Side-chain substitutions in a minibinder against the thioesterase YigI

The target is the bacterial medium/long-chain acyl-CoA thioesterase YigI: MVQFETRAENYQERVLSSFGKQSFLETLGGTITHLAPGEVDITLEAKKGLQQQHGFFHAGVTTSIMDSAAGYAAFSLFGAGDGVLTSEFKANLLNPARGEKLIAKGRVIKPGRTLTVCQGDVYSYLDGNEIHVATGLFTMVRAEGLEP

The starting design is a minibinder of 69 residues: GIKITLIDNEDTFVIIKIEFEKDGDKVTIFIMIIKEKDEKTGEYKVKRITLFIFIRRGNRVHFYFINLN

Predicted complex (target, then binder):
């Protein structure tokens, strides 16, 4: 496992503070359940409004938490005062998002000064069974001066 | 000693950092309190309390996550 260097000494509090300010993630009910340099997991429990009429999580929900996890993974490596923006991504939806929860896993592949490439993966869990529902590649831009 | 720092104190959330050493390990705990507005009273009430625990043991860091409610 590659250990990434963090530019900010207190990256944990920067990530948690930014996460606390994200009204969209609070609306979805997402919670950070893993945090290390270049690594963020976001867990989301099923609730009314997140699922389509057949009981699967909406693809928009799945994609949104994947993007958030990838973004925070990159953000964890940035210096104080910097924010993160998604420049582009490509996602593949692999299986229907069945189950009672989703876990989005964001992982930095290659850090850079301006651009950081991340992988995102989303898993759903149904009765203890793991289903890989999405994967994607994300290009994140370091946004100087835009720390939330 | 134990060091306690208020990281954020917002209407919708509070983050408190607790730092101490025990048996050569460095322990950092973040307490994140999420609050939700009660539409009837206008008061913010605690919705969720989560602990994020980082234990540095040499050059390794162990992470634990605990929901309290």
């Amino acid at each position: 496992m590659v250990q990434f260097e963090t530019r900010a000494e207190n990256y944990q509090e920067r990530v948690l503070s930014s996460f606390g300010k994200q009204s969209f993630l609070e609306t979805l009910g997402g919670t950070i359940t893993h945090l290390a340099p270049g690594e963020v997991d976001i867990t989301l429990e099923a609730k009314k409004g997140l699922q389509q009429q057949h009981g699967f999580f909406h693809a928009g929900v799945t994609t949104s938490i994947m993007d958030s996890a990838a973004g925070y993974a990159a953000f964890s490596l940035f210096g104080a005062g910097d924010g993160v923006l998604t420049s582009e991504f490509k996602a593949n939806l692999l299986n229907p998002a069945r189950g009672e929860k989703l876990i989005a896993k964001g992982r930095v592949i290659k850090p850079g000064r301006t651009l950081t490439v991340c992988q995102g993966d989303v898993y759903s869990y149904l009765d203890g069974n793991e289903i890989h529902v999405a994967t994607g590649l994300f290009t994140m831009v370091r946004a100087e001066g835009l720390e939330p | 000693g134990i060091k306690i720092t208020l990281i954020d104190n917002e209407d919708t959330f509070v983050i408190i950092k607790i730092e101490f050493e025990k048996d050569g390990d460095k322990v950092t705990i973040f307490i994140m309190i999420i609050k939700e507005k009660d539409e009837k009273t206008g008061e913010y009430k605690v919705k969720r309390i989560t602990l994020f625990i980082f234990i540095r043991r040499g050059n390794r860091v162990h992470f634990y996550f605990i929901n309290l409610n």

The site on YigI combines a helical surface, which includes Gln12, Glu13, Leu16, Ser17, Phe19, Gly20, Lys21 and Glu26, with a short loop and a strand running from Thr31 to Leu35. It therefore mixes hydrophobic patches with polar and charged groups, and the binder meets it with side chains from five strands. All structures and binding effects described here come from computation, and none has been measured.

Each round makes one or more substitutions in the parent sequence, meaning the best design up to that point, and is judged against that parent.

Round 1 tests F63L, and the variant is predicted to bind much more weakly. In the parent, Phe63 on the binder's fifth strand rests against target Thr33 and His34. With leucine there, the binder cannot be placed reliably on the target. Leucine is still hydrophobic, so the size or flat face of the ring is probably what suits this stretch of strand.

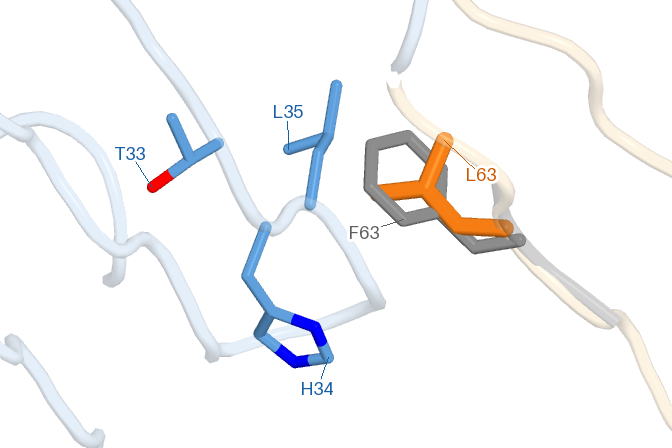
F63L beside target Thr33, His34 and Leu35, with the old side chain in gray, the new one in orange and target residues in blue. In every panel, a dashed line is a polar contact in that particular model; a bond that most other predictions lack is treated as absent in the text.

In round 2, D8Q leaves predicted binding about the same. Binder Asp8, on the first strand, hydrogen-bonds to target Ser17, whereas glutamine simply lies against it. Binder Met32 also picks up contact with target Leu16. In this setting the hydrogen bond appears replaceable, and the starting design remains the parent.

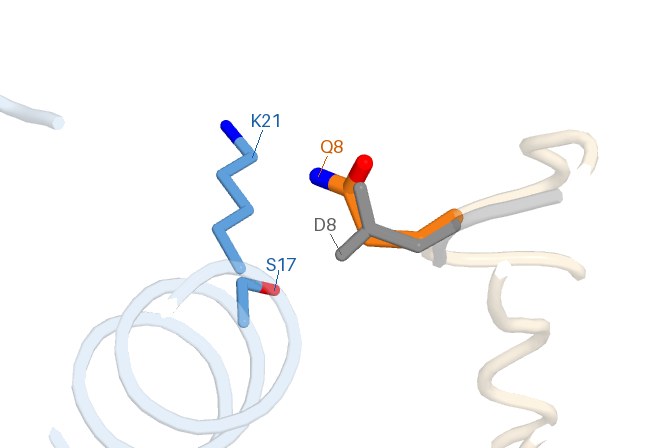
D8Q with target Ser17 and Lys21.

Round 3 introduces V61E, which is predicted to bind much more tightly. Val61, on the binder's fifth strand, has no lasting contact with the target. Glutamate reaches target Tyr11 and Gln12 and hydrogen-bonds to them, while binder Phe63 extends its contact to target Leu35. The gain plausibly comes from putting a longer side chain with hydrogen-bond acceptors next to polar groups that valine cannot engage. V61E is carried forward.

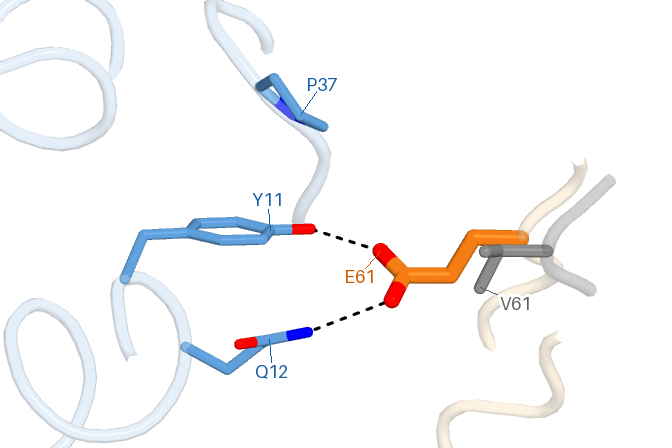
V61E with target Tyr11, Gln12 and Pro37.

Round 4 tries F63L in the new parent sequence, and the prediction is again for much weaker binding. Binder Phe63 here covers target Thr33, His34 and Leu35, and the leucine variant has no dependable binding arrangement. The hydrogen bonds from binder Glu61 evidently do not make up for the missing ring.

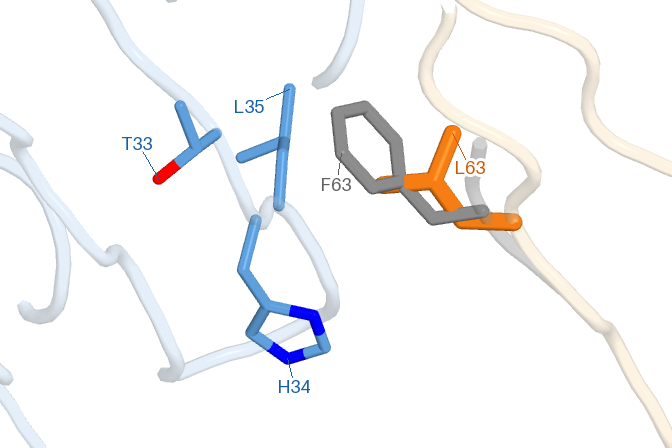
F63L in the Glu61 binder, with target Thr33, His34 and Leu35.

With F13L in round 5, predicted binding is essentially unchanged. On the binder's second strand, leucine sits against target Gly20 and Lys21 just as phenylalanine does. Binder Asp8 gains a salt bridge to target Lys21, and binder Met32 trades target Phe19 for Leu16 and Gly20. An aromatic ring seems unnecessary at position 13, but with no net gain the parent keeps Phe13.

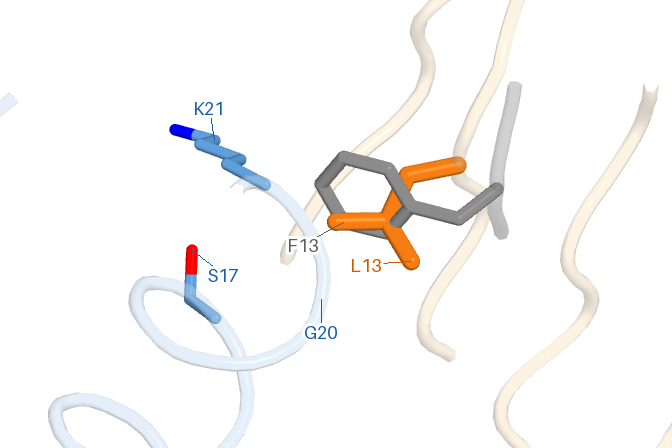
F13L with target Ser17, Gly20 and Lys21.

Round 6 combines I15L/F65E, and the pair is predicted to bind more tightly. Binder Leu15, on the second strand, touches target Leu16 and Ser17 as isoleucine does, and binder Glu65, on the fifth, keeps phenylalanine's contact with target Thr33. The new contacts lie elsewhere: binder Asp8 forms a salt bridge with target Lys21, and binder Phe13 and Met32 reach target Ser17 and Leu16, respectively. This suggests a closer fit along the helix, though neither substitution can be credited separately. Both enter the parent sequence.

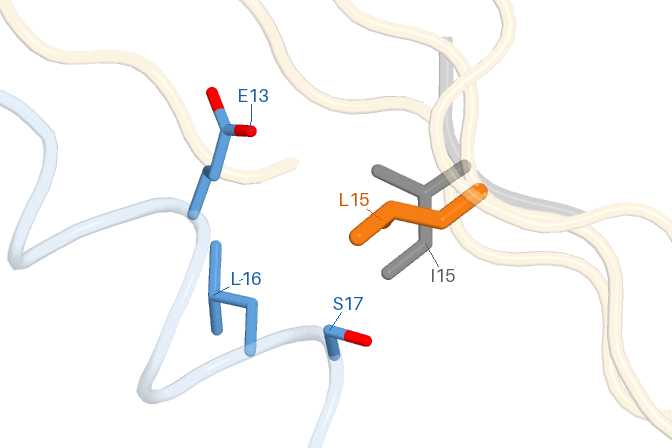
I15L with target Glu13, Leu16 and Ser17.

K26D/I29V, in round 7, makes no appreciable difference to predicted binding. Both positions lie on the binder's third strand, and neither holds a persistent target contact before or after. That probably explains why a charge reversal and a smaller hydrophobic side chain are tolerated together. Neither is retained.

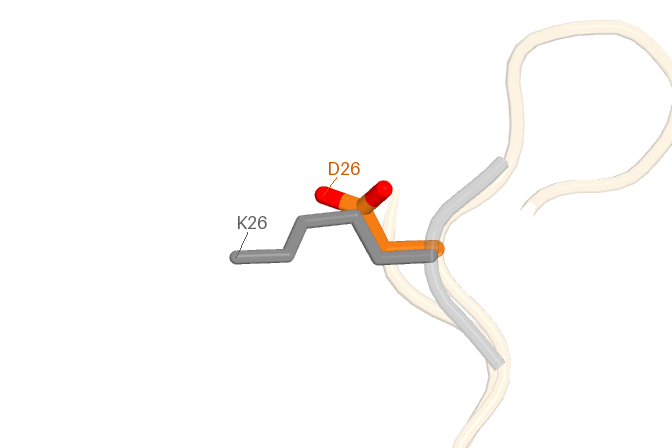
K26D, with no target residue near enough to be drawn.

Round 8 returns to D8Q, which in this parent is predicted to bind more weakly. Binder Asp8 now has both a hydrogen bond to target Ser17 and a salt bridge to target Lys21. Neutral glutamine keeps the hydrogen bond but cannot form the charge pair. The parent in round 2 has no such bridge to lose, which may be why the same substitution fares differently there.

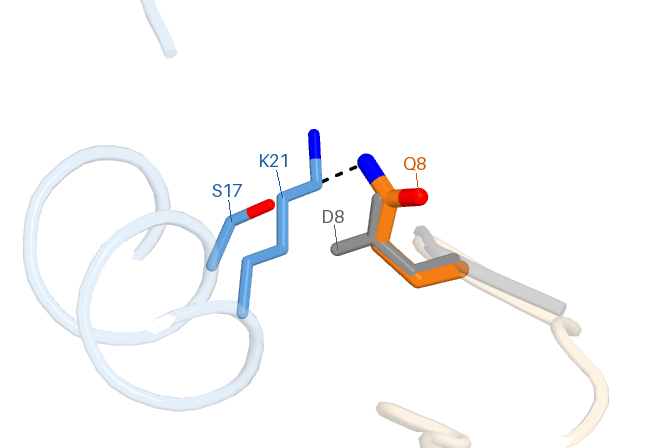
D8Q in the Leu15, Glu61 and Glu65 binder, with target Ser17 and Lys21.

In round 9, D8E is predicted to bind about as tightly as the parent. Glutamate preserves the hydrogen bond to target Ser17 and the salt bridge to target Lys21, and adds some packing against the serine. Since glutamate and glutamine are similar in size, the comparison with round 8 points to charge as more important than length. Asp8 stays in the binder.

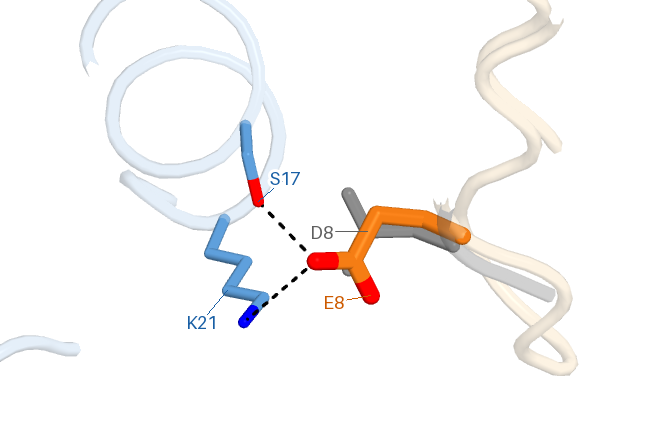
D8E with target Ser17 and Lys21.

Round 10 makes F13Y, with little change in predicted binding. Tyrosine keeps the contacts with target Gly20 and Lys21 but gives up the one with Ser17. The salt bridge from binder Asp8 to target Lys21 also disappears, as does the packing of binder Lys47 against target Glu26. That these losses carry no evident cost cautions against reading any outcome from the Asp8 bridge alone. The parent is unchanged.

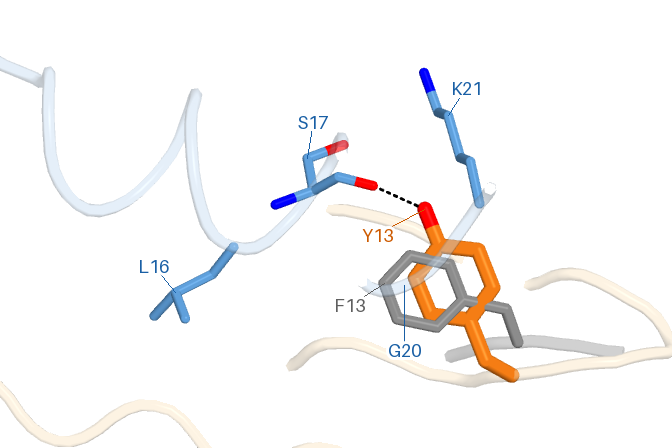
F13Y with target Leu16, Ser17, Gly20 and Lys21.

The round 11 variant, F54T/F63S, is predicted to bind more weakly. Binder Phe54, on the fourth strand, lies against target Gln12 and Leu35, while threonine offers only a hydrogen bond to Gln12. Binder Ser63 leaves target Thr33, His34 and Leu35 and merely grazes Gln12. The binder shifts, bringing its Arg48, Phe52 and Glu65 against target Thr31, Leu35 and His34, respectively, and losing packing at target Gly20 and Glu26. The new contacts may explain why the penalty is smaller than for F63L, but the effects of the two substitutions cannot be separated.

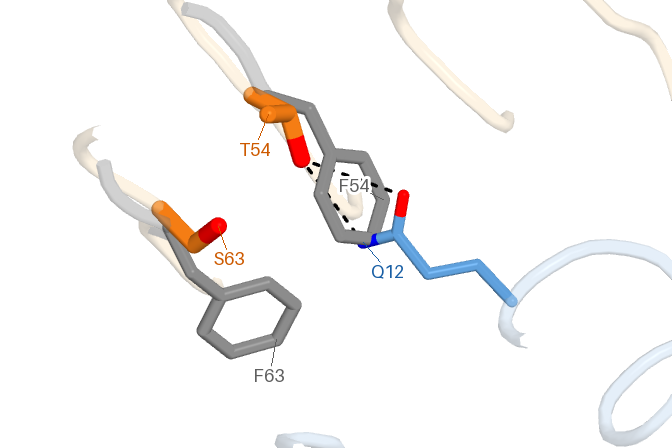
F54T/F63S with target Gln12, the old binder superimposed on the new pose.

Weaker binding is predicted for R48G in round 12. Arg48, on the binder's fourth strand, forms a salt bridge with target Glu26. Glycine has no side chain to replace it, and neighboring binder Lys47 stops packing against the same glutamate. The lost charge pair is the likely cause, and glycine's flexibility may also unsettle the strand.

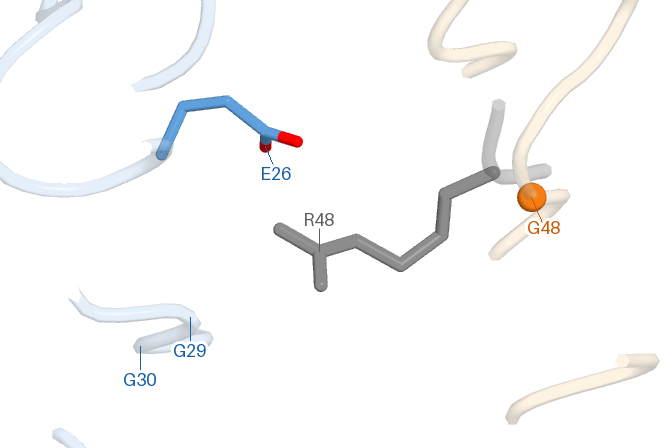
R48G with target Glu26, Gly29 and Gly30.

Round 13 pairs R48M/E61D, and this design is predicted to bind more weakly. Binder Met48 is long but uncharged and does not hold on to target Glu26. Binder Asp61 keeps its charge but loses the hydrogen bonds to target Tyr11 and Gln12, presumably because it is one carbon shorter. Binder Phe63 also loses target Leu35, and a new salt bridge from binder Glu10 to target Lys21 does not compensate. Either substitution, or both, could be responsible.

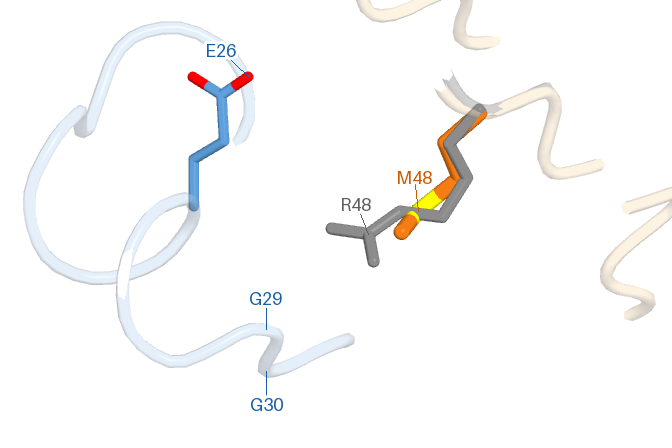
R48M with target Glu26, Gly29 and Gly30.

In round 14, F30R is predicted to bind far more weakly. Phe30, on the binder's third strand, nestles against target Gln12, Glu13 and Leu16, and the arginine variant yields no trustworthy model of the complex. Although arginine could in principle pair with target Glu13, the position seems to need a hydrophobic surface against Leu16 and the carbon atoms of its polar neighbors.

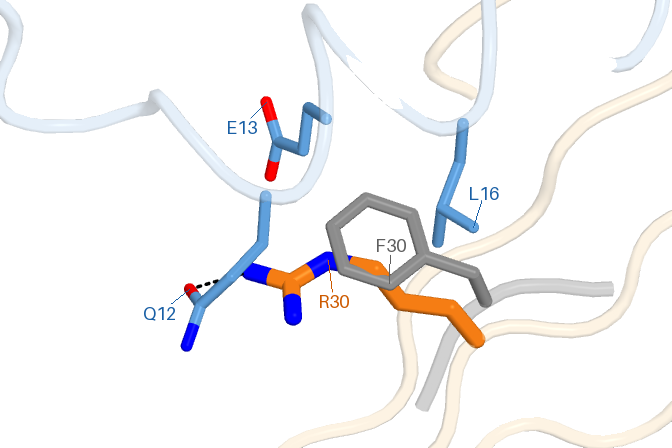
F30R with target Gln12, Glu13 and Leu16.

Round 15 tests D8T and gives a large drop in predicted binding. Threonine only brushes target Ser17, with neither the hydrogen bond to it nor the salt bridge to target Lys21. Being short, branched and neutral, it probably lacks both the charge of the acidic residues and the reach that lets glutamine stay against the serine.

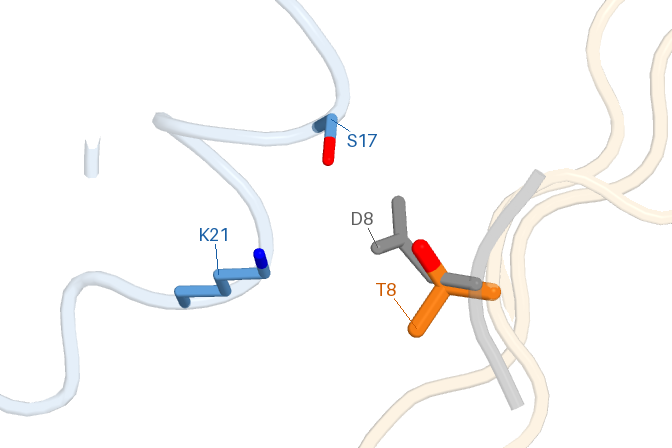
D8T with target Ser17 and Lys21.

E65S, in round 16, is predicted to bind more tightly. Binder Glu65 rests on target Thr33, whereas serine makes only glancing contact with target Ile32 and Thr33. The contacts do not explain the gain. One possibility is that a small neutral residue avoids the cost of partly burying a charge that has no partner. Ser65 joins the parent sequence.

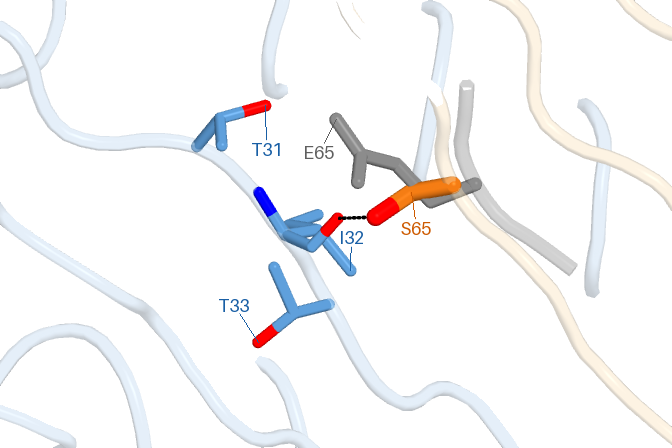
E65S with target Thr31, Ile32 and Thr33.

Round 17 applies K17G/E61K, and the result is predicted to bind much more weakly. In the parent, Lys17 on the binder's second strand forms a salt bridge with target Glu13, and binder Glu61 hydrogen-bonds to target Gln12. The variant cannot be positioned with confidence. Removing the lysine side chain and reversing the charge at position 61 could each do harm, and this round does not distinguish them.

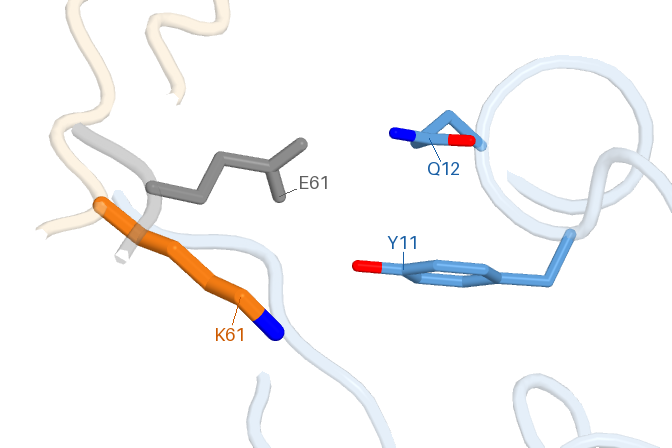
E61K with target Tyr11 and Gln12.

The best design overall is the one from round 16. It differs from the start by I15L/V61E/F65S, is predicted to bind much more tightly than the start, and has a confidently modelled interface.

Its sequence is: GIKITLIDNEDTFVLIKIEFEKDGDKVTIFIMIIKEKDEKTGEYKVKRITLFIFIRRGNREHFYSINLN

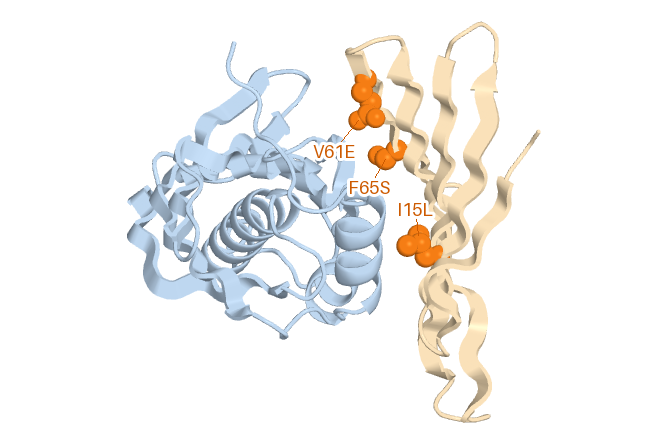
The whole final complex, with the target in pale blue, the binder in pale orange and the side chains that differ from the start as orange spheres.

Against this site, the predictions favor a hydrophobic binder face bordered by well-matched polar groups. Binder Phe30 covers the target helix at Gln12, Glu13 and Leu16, and binder Phe63 covers the target strand from Thr33 to Leu35. Both are best kept as phenylalanine on this evidence. Binder Leu15, Met32, Ile34, Phe52 and Phe54 add further packing, although none is tested alone. Binder position 13 is more permissive, accepting phenylalanine, leucine or tyrosine.

Around that face, the predictions favor glutamate at binder position 61 to reach target Gln12, aspartate or glutamate at binder position 8 for target Ser17 and Lys21, and arginine at binder position 48 for target Glu26. Binder Lys47 and Lys17 also form salt bridges, to target Glu26 and Glu13 respectively, but their individual worth is unresolved. At binder position 65, serine is preferred to glutamate.

The binder changes to avoid, by the same predictions, are leucine at 63, arginine at 30, glycine at 48 and a neutral residue at 8, especially threonine. Shortening Glu61, reversing its charge or replacing Phe54 with a small polar residue also deserves caution, though that evidence comes only from paired substitutions.